# Side-chain changes in a minibinder against a DUF4402 protein

The target was the DUF4402 domain-containing protein of *Sphingorhabdus lutea*.

Target sequence: MKIIKSAIMITGLCMAATPAFAAQESGNAGAEVINPISVTAANDISFGTFVANTASVGYVTIEPENIRSQCSVASCTGLFSPSTFNVTGEPGQAVNVSHIGDSLNPVTFQLTDGTNIITFGLILHTPVLTLDAAGAGSFNIGARLRIPANTPAGNYSGNYWVQVEYQ

Starting binder sequence: MKKYKFKPSDITASMSDVFEDENGDYFVLVERVKVDGKYKYRYTVYDFDTAELVEEWDEDEEE

Here is the predicted structure of the unmutated complex.
Amino acid sequence: MKIIKSAIMITGLCMAATPAFAAQESGNAGAEVINPISVTAANDISFGTFVANTASVGYVTIEPENIRSQCSVASCTGLFSPSTFNVTGEPGQAVNVSHIGDSLNPVTFQLTDGTNIITFGLILHTPVLTLDAAGAGSFNIGARLRIPANTPAGNYSGNYWVQVEYQ
Amino acid sequence: MKKYKFKPSDITASMSDVFEDENGDYFVLVERVKVDGKYKYRYTVYDFDTAELVEEWDEDEEE
Repeated sequence: MKIIKSAIMITGLCMAATPAFAAQESGNAGAEVINPISVTAANDISFGTFVANTASVGYVTIEPENIRSQCSVASCTGLFSPSTFNVTGEPGQAVNVSHIGDSLNPVTFQLTDGTNIITFGLILHTPVLTLDAAGAGSFNIGARLRIPANTPAGNYSGNYWVQVEYQ
Repeated sequence: MKKYKFKPSDITASMSDVFEDENGDYFVLVERVKVDGKYKYRYTVYDFDTAELVEEWDEDEEE
């Protein structure tokens, strides 16, 4: 009487597998992929041609609306224009526009001929822009120059920055 | 007049213009800022000729 009673070692075989209790539910997920935003310069700002005063500071102001609203220098001639920027992105989306906050002082932007400085401030009237059905929009940047008395003749140029982002 | 603390990265839009009055020539910068999930406006006025800060204040966006 030996092997059969030893086979009653059912202890390992009588361990019922604990039922695995898993609760599962479906969730929904969604995402929207939209067009990347881009901005490109279509026109540079042009102040035209001017003659500095001999005794006082003068100003030249170009509005975003393509109006020369101020010429308090000795002479203003030639063609002028605001800058134009084209935006592309998601149709119907609102876009925020700013001139970039990296500038330490918004009235210290500079034009130079390599030696002399003319300071300017940017004029931005379009802080929000809604893209059309083609995903397109545009905005202009104007500026006001401060031209010291006896500013030497020459060609003056400089840079500024704009930023666009979805709302 | 209130001033809220914010970072440059909190600026969502800006507007700028020039104006003059009997006291001088000015540059105004208006910045729309998102702080704690709400929009605020910062107004900054510079003397256009000196580039010195004249005045600065914040306002809550009206709903």

All structures and binding outcomes were computed predictions, and none was measured.

## Design 1: Leu13 and Ala14

The binder first received leucine in place of Ala13 and alanine in place of Ser14, both in its first strand. Ala13 had rested against target Asn96 and Pro127, while Ser14 had touched target Ser98 and hydrogen-bonded to the backbone of Val97 and His99. Predicted affinity stayed near the baseline of the starting design, which remained the incumbent, or best so far. Leu13 met target Ser98 and His99, but Ala14 lacked the serine's bonds, so gains and losses may have cancelled.

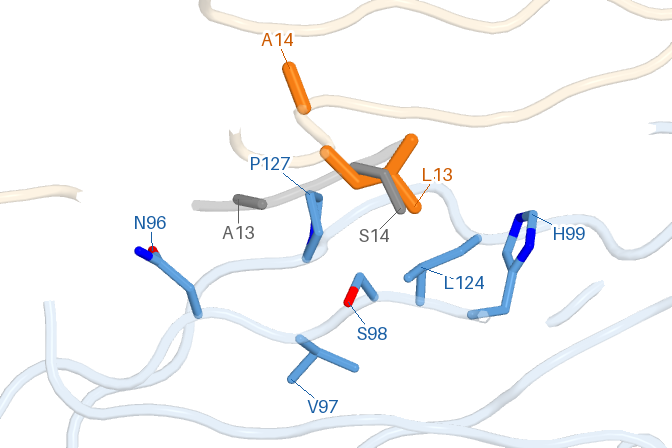
Leucine in place of Ala13 and alanine in place of Ser14 near target Ser98 and His99, with old side chains gray, new ones orange and target residues blue. The close-ups each come from a single predicted structure, whose polar contacts are dashed; a bond that most other predictions lack is treated as absent in the text.

## Design 2: Gly13, Glu17 and Leu27

This design carried glycine in place of Ala13, glutamate in place of Asp17 and leucine in place of Phe27. Ala13 had touched target Asn96 and Pro127, Asp17 had hydrogen-bonded to target His125, and Phe27, in the second strand, had covered target Val107 and Gly121. According to the prediction, the variant bound far worse than the incumbent. It could not be placed reliably, though a more flexible strand and a lost aromatic ring were plausible causes.

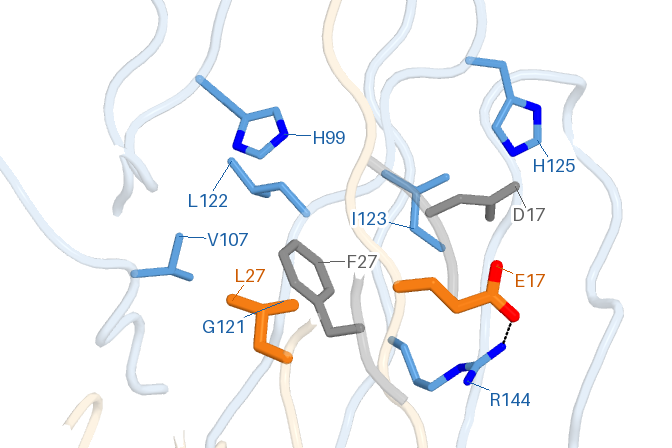
Leucine in place of Phe27 and glutamate in place of Asp17, with target Val107, Gly121 and His125.

## Design 3: His13 and Val15

Histidine in place of Ala13 and valine in place of Met15 altered two residues lying against target Pro127, the methionine also reaching target His125. Applied to this binder, the pair yielded a much looser predicted complex. No dependable pose emerged to show which change was responsible.

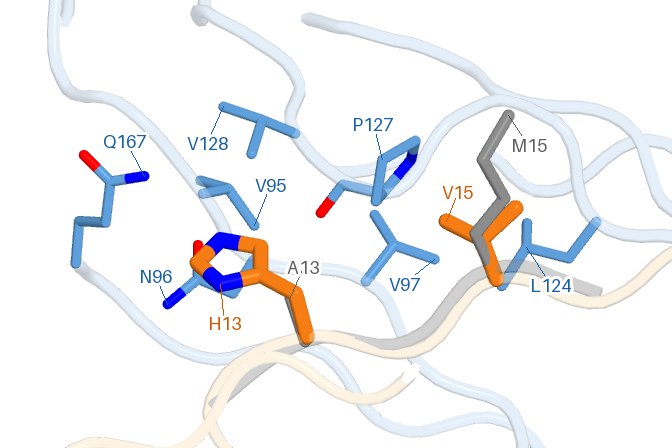
Histidine in place of Ala13 and valine in place of Met15, overlaid on the earlier pose near target Asn96 and Pro127.

## Design 4: Gly9 and Arg44

Glycine in place of Ser9, in a loop, accompanied arginine in place of Thr44, in the third strand. Neither original residue had touched the target consistently. The computed verdict was that the pair stabilized binding, and this design became the incumbent. The new residues made no persistent contact either, and binder Asp49 lost its packing against target Arg146, so the contacts did not explain the gain.

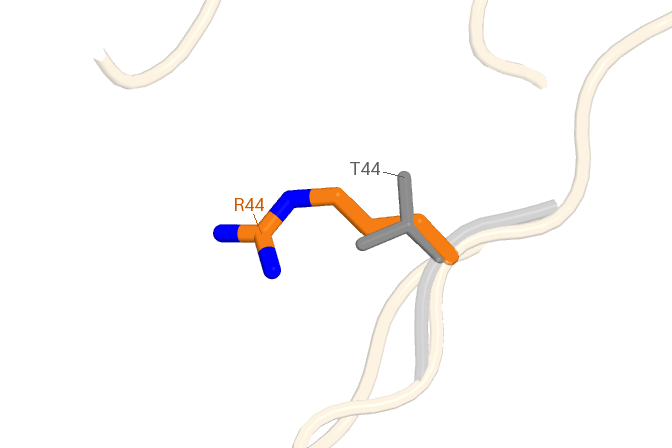
Arginine in place of Thr44, with no target residue near enough to be drawn.

## Design 5: Leu11 and Leu48

Next came leucine in place of both Ile11 and Phe48. Ile11 had only grazed the target, whereas the loop residue Phe48 had nestled among target Tyr59, Val107, Gly121, Arg144 and Arg146. The mutant was expected to bind far less avidly than the incumbent. Its position was uncertain, but leucine may have been a poor substitute for a flat ring among tyrosine and arginine side chains.

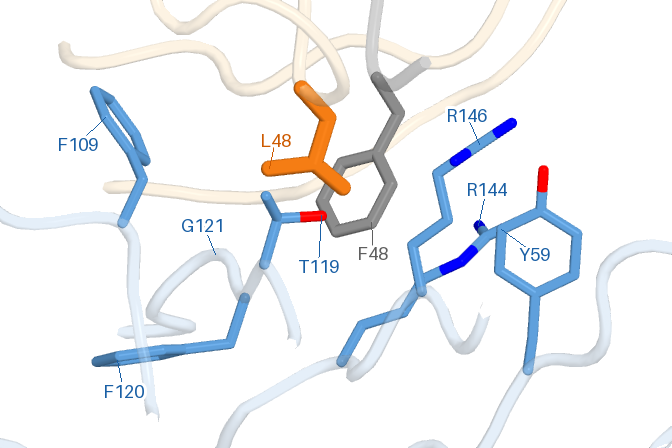
Leucine in place of Phe48, with target Tyr59, Arg144 and Arg146.

## Design 6: Ser4 and Val16

Serine in place of Tyr4 was paired with valine in place of Ser16. Tyr4 had lacked a regular partner, but Ser16 had hydrogen-bonded to target His99 and the backbone of Leu122 and Leu124. With these changes, the modelled target was engaged far worse than by the incumbent. No trustworthy pose resulted. Valine has no hydroxyl to sustain the side-chain bonds, a likely but unisolated cause.

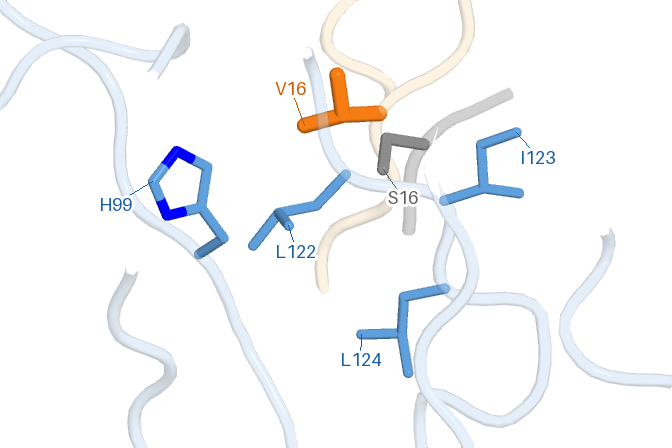
Valine in place of Ser16, with target His99, Leu122 and Leu124.

## Design 7: Arg3 and Glu13

The binder took arginine in place of Lys3, a loop residue without lasting target contact, and glutamate in place of Ala13, which had leaned on target Asn96. Relative to the incumbent, the changes lowered predicted affinity. The binding geometry was unresolved, so a penalty for burying glutamate's charge remained conjecture.

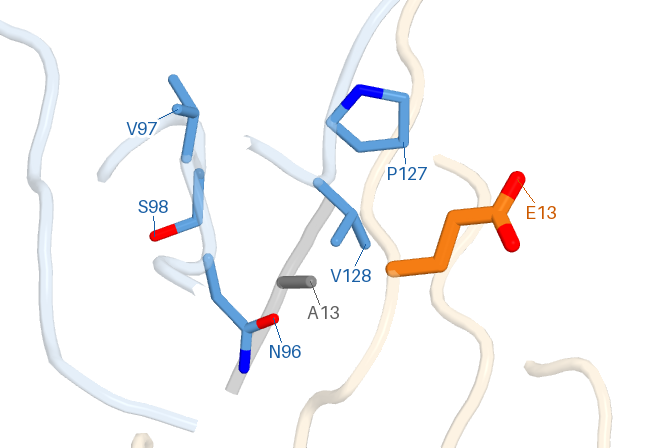
Glutamate in place of Ala13, with target Asn96 and Pro127.

## Design 8: Tyr5 and Leu8

Two loop changes followed, tyrosine in place of Lys5 and leucine in place of Pro8. Lys5 had held no stable contact, and Pro8 had merely brushed target Gln163. The prediction had this variant binding far worse than the incumbent. It found no convincing pose, and such sparse original contacts could not account for the loss, although proline may have helped shape the loop.

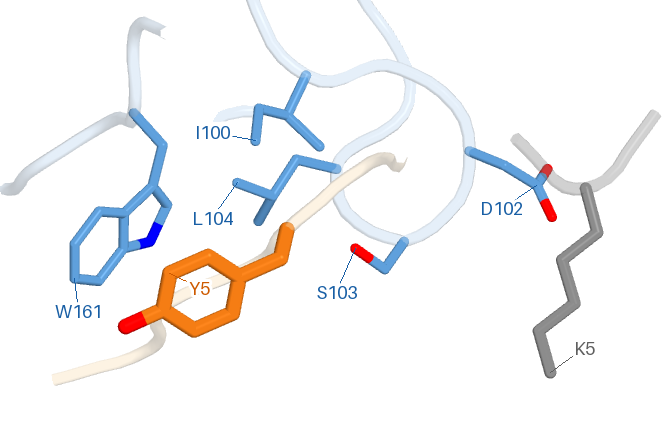
Tyrosine in place of Lys5, overlaid on the earlier pose near target Ile100 and Trp161.

## Design 9: Ile13 and Tyr15

This design had isoleucine in place of Ala13 and tyrosine in place of Met15. In the incumbent, Ala13 had touched target Asn96, and Met15 had skimmed target Leu124, His125 and Pro127. Together the changes yielded a far tighter predicted binder, and both were carried forward.

The pose shifted, with Ile13 lying against target His99 and pairing with its backbone, and Tyr15 resting on target His125. Binder Ser14 gave up its bonds, while binder Tyr4 and Phe6 reached target Ile100, Tyr4 also meeting target Trp161. Isoleucine's preference for strands and tyrosine's broad ring may have favored this arrangement, but their contributions were not separated.

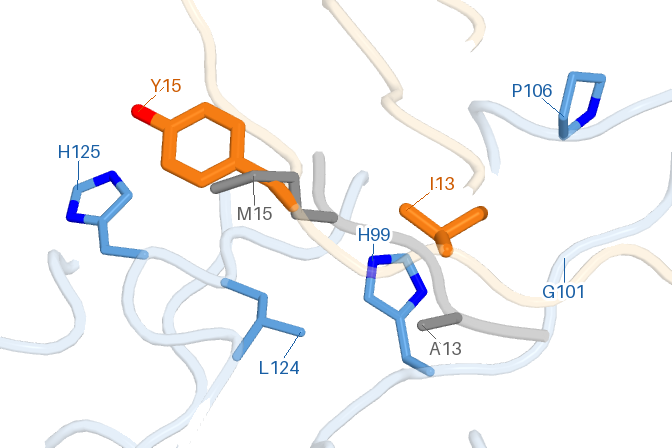
Isoleucine in place of Ala13 and tyrosine in place of Met15 near target His99 and His125, with the old binder overlaid on the new pose.

## Design 10: Phe13 and Asn49

Phenylalanine in place of Ile13 came with asparagine in place of Asp49. Ile13 had paired with target His99, and the loop residue Asp49 had formed a hydrogen bond to target Tyr59 and a salt bridge to Arg146. The changes were computed to be strongly destabilizing for binding. No pose was well defined, but neutral asparagine could not keep the salt bridge, and phenylalanine may have crowded the paired strands.

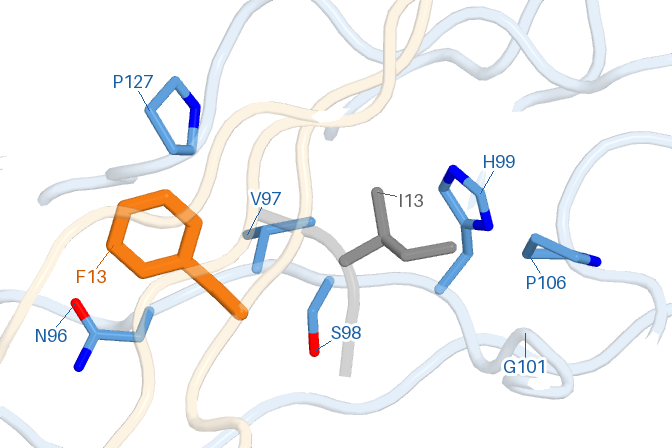
Phenylalanine in place of Ile13, overlaid on the earlier pose near target His99 and Gly101.

## Design 11: Val11 and Pro13

Valine in place of Ile11 and proline in place of Ile13 altered residues that had bonded, backbone to backbone, with target Gly101 and His99, respectively. The mutant was expected to bind less avidly than the incumbent. Both bonds disappeared as the two residues moved toward target Asn96. Proline lacks an amide hydrogen, which probably disfavored the earlier strand pairing.

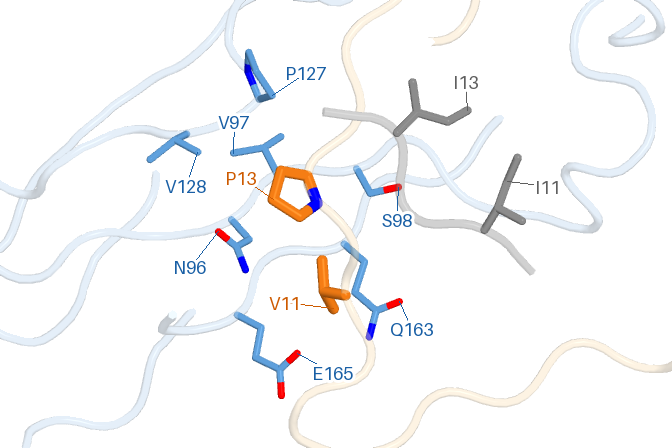
Valine in place of Ile11 and proline in place of Ile13 near target Asn96 and Pro127, with the old binder overlaid on the new pose.

## Design 12: Gln10, Phe18 and Lys51

The changes were glutamine in place of Asp10, phenylalanine in place of Val18 and lysine in place of Ala51. In the first strand, Asp10 had contacted target Ile100, and Val18 target Ile123 and Arg144; the loop residue Ala51 had grazed target Asn105 and Val107. With all three present, predicted engagement was far worse than the incumbent's. The binder shifted, Phe18 settled against target Tyr59, Phe120, Arg144 and Arg146, and binder positions 4, 6 and 10 lost their packing on target Ile100. Uncovering that hydrophobic patch may have been costly.

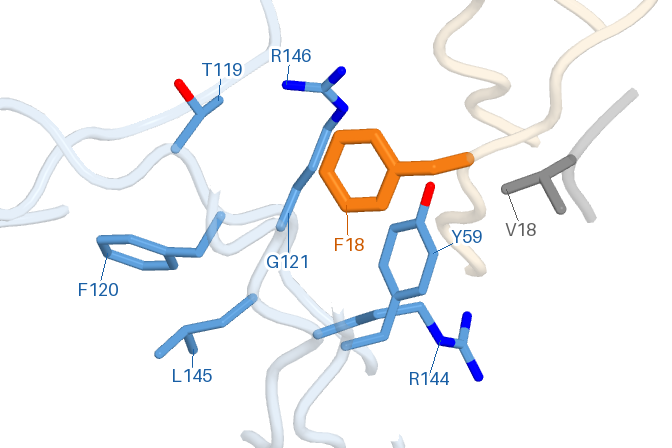
Phenylalanine in place of Val18 near target Tyr59 and Arg144, with the old binder overlaid on the new pose.

## Design 13: Gln10, Phe18 and Val25

Glutamine in place of Asp10 and phenylalanine in place of Val18 recurred, now with valine in place of Asp25. That second-strand aspartate had touched target Tyr59 and formed a salt bridge with Arg144. Against the incumbent baseline, the changes raised predicted affinity, and all three were retained.

Gln10 stayed on target Ile100, Phe18 covered target Gly121, Ile123 and Arg144, and Val25 lay against target Tyr59 and Arg144. Broader nonpolar contact may have outweighed the lost salt bridge. The contrast with design 12 suggested that Lys51 had hurt, that Val25 helped accommodate Phe18, or both.

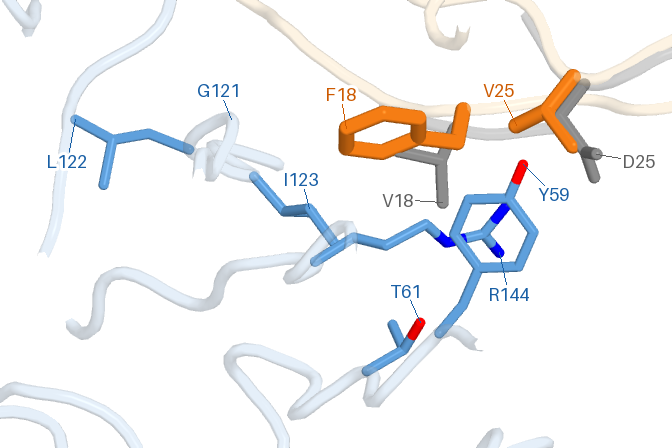
Phenylalanine in place of Val18 and valine in place of Asp25, with target Tyr59, Ile123 and Arg144.

## Design 14: Thr14 and Lys51

Threonine in place of Ser14 was combined with lysine in place of Ala51. Ser14 had lightly touched target Val97, Ser98, Leu124 and Pro127, while Ala51 now had no regular partner. According to the prediction, this variant bound worse than the incumbent. Thr14 met target Pro127 and Lys51 met target Val107, but the pose moved. Binder Tyr15 left target His125 and binder Ser16 lost its backbone pairing with target Leu124, losses that perhaps outweighed the new contacts.

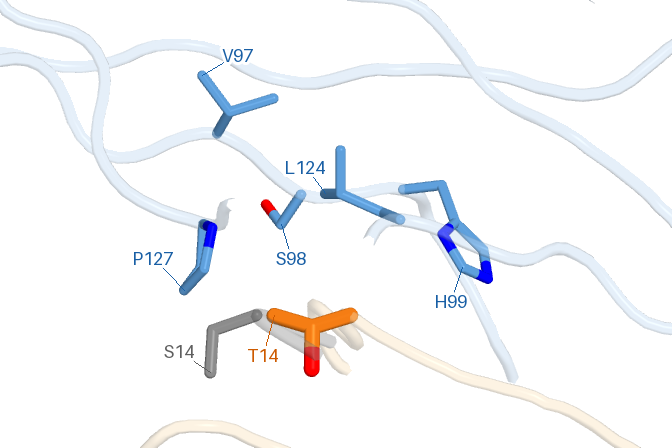
Threonine in place of Ser14, with target Ser98 and Pro127.

## Design 15: Ile27 and Lys51

Here isoleucine in place of Phe27 joined lysine in place of Ala51. The ring had spanned target Val107, Gly121 and Leu122. Applied to the incumbent, the pair gave a far looser modelled binder. It adopted a different pose, with Ile27 on target Val107 and Thr108, and Lys51 on target Leu104 and Pro106. Losing the ring may have mattered, although all three designs containing Lys51 had moved and fared worse.

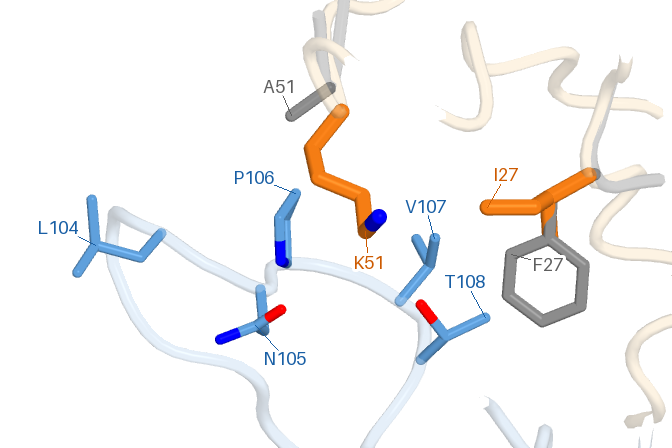
Isoleucine in place of Phe27 and lysine in place of Ala51 near target Pro106 and Val107, with the old binder overlaid on the new pose.

## Design 16: Val12 and His15

The first strand received valine in place of Thr12 and histidine in place of Tyr15. Thr12 had brushed target Ser98, His99, Ile100 and Gln163, and Tyr15 had rested on target His125. The computed verdict was a large destabilization of binding. Without a credible pose, the effects of removing threonine's hydroxyl and shrinking the ring could not be traced.

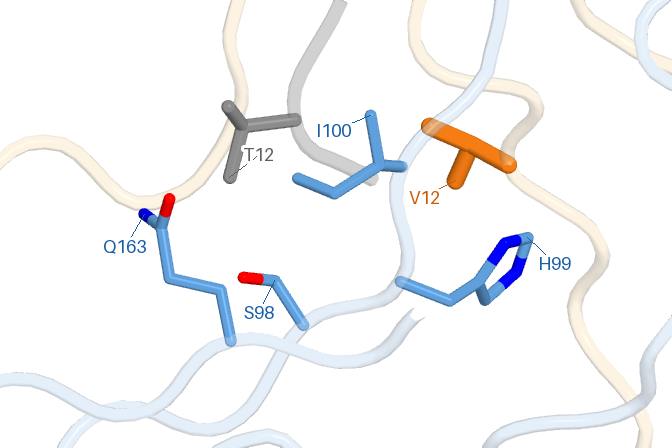
Valine in place of Thr12, overlaid on the earlier pose near target Ser98 and Ile100.

## Design 17: Leu13 and Tyr27

Leucine in place of Ile13 altered the partner of target His99, and tyrosine in place of Phe27 altered the ring over target Val107, Gly121 and Leu122. The mutant was predicted to hold the target less avidly than the incumbent did. Tyr27 added a hydrogen bond to the backbone of target Leu122, but Leu13 slid to target Asn96 and Pro127, and binder Gly9 lost its bonds to target Ser103. This partial return to the starting arrangement suggested that isoleucine's shape had helped align the strand.

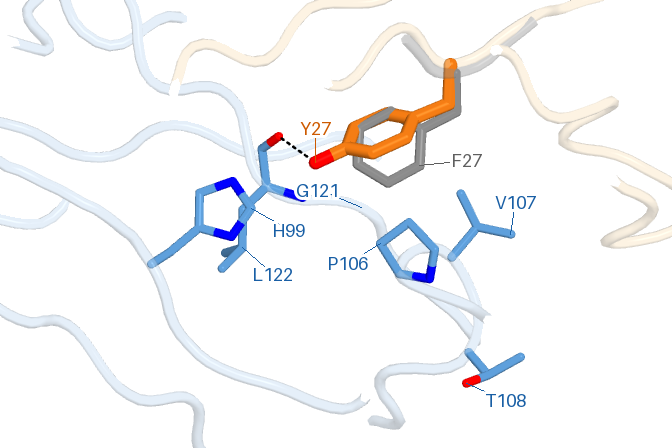
Tyrosine in place of Phe27, with target Val107, Gly121 and Leu122.

## Design 18: Tyr20 and Arg27

Tyrosine in place of Glu20 accompanied arginine in place of Phe27. Glu20 had formed a salt bridge with target Arg144, and Phe27 had covered the patch around target Val107. With both changes, the target was predicted to be engaged far worse than by the incumbent. Tyr20 lay against target Arg144, while Arg27 hydrogen-bonded to the backbone of target Val107 and Leu122. These contacts apparently did not repay the lost charge pair and aromatic packing.

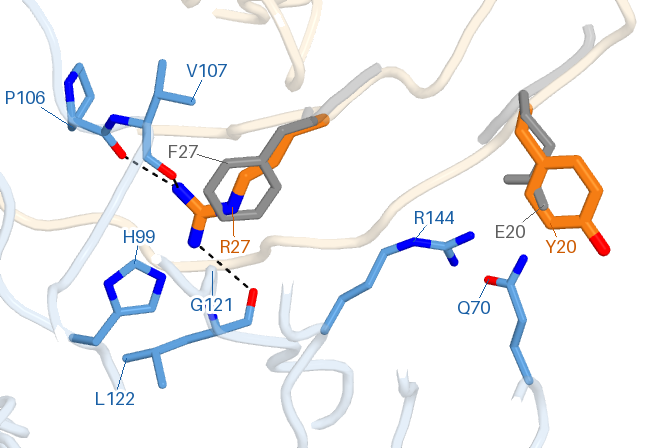
Arginine in place of Phe27 and tyrosine in place of Glu20, with target Val107, Leu122 and Arg144.

## The final design and the target's preferences

Design 13 was the best overall and was predicted to bind far better than the start. It combined Gly9 and Arg44 from design 4, Ile13 and Tyr15 from design 9, and its own Gln10, Phe18 and Val25.

Final binder sequence: MKKYKFKPGQITISYSDFFEDENGVYFVLVERVKVDGKYKYRYRVYDFDTAELVEEWDEDEEE

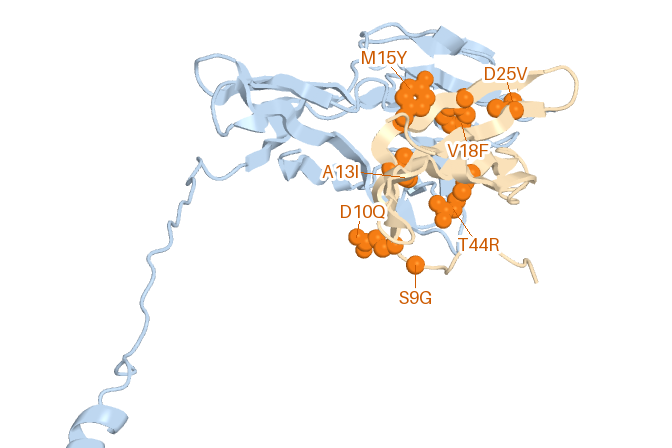
The final complex, with the target pale blue, the binder pale orange and side chains differing from the start shown as orange spheres.

Because no change was tested alone, preferences at single positions remained inferences. The predictions favored a binder whose backbone paired with target Ser103, Gly101, His99 and Leu124 through positions 9, 11, 13 and 16. Along that stretch they favored isoleucine at 11 and 13, tyrosine at 15 against target His125, and a small hydroxyl side chain at 16.

Beside this pairing, they favored aromatic rings at binder positions 18, 27 and 48 and valine at 25, together covering target Tyr59, Val107, Gly121, Ile123 and Arg144. Acidic side chains at binder positions 20 and 49 complemented target Arg144 and Arg146. The predictions disfavored designs that removed those acids, the rings at 27 or 48, or the hydroxyl at 16, as well as those that replaced Ile13 or introduced lysine at 51. New local contacts generally did not compensate for disturbing the final strand alignment.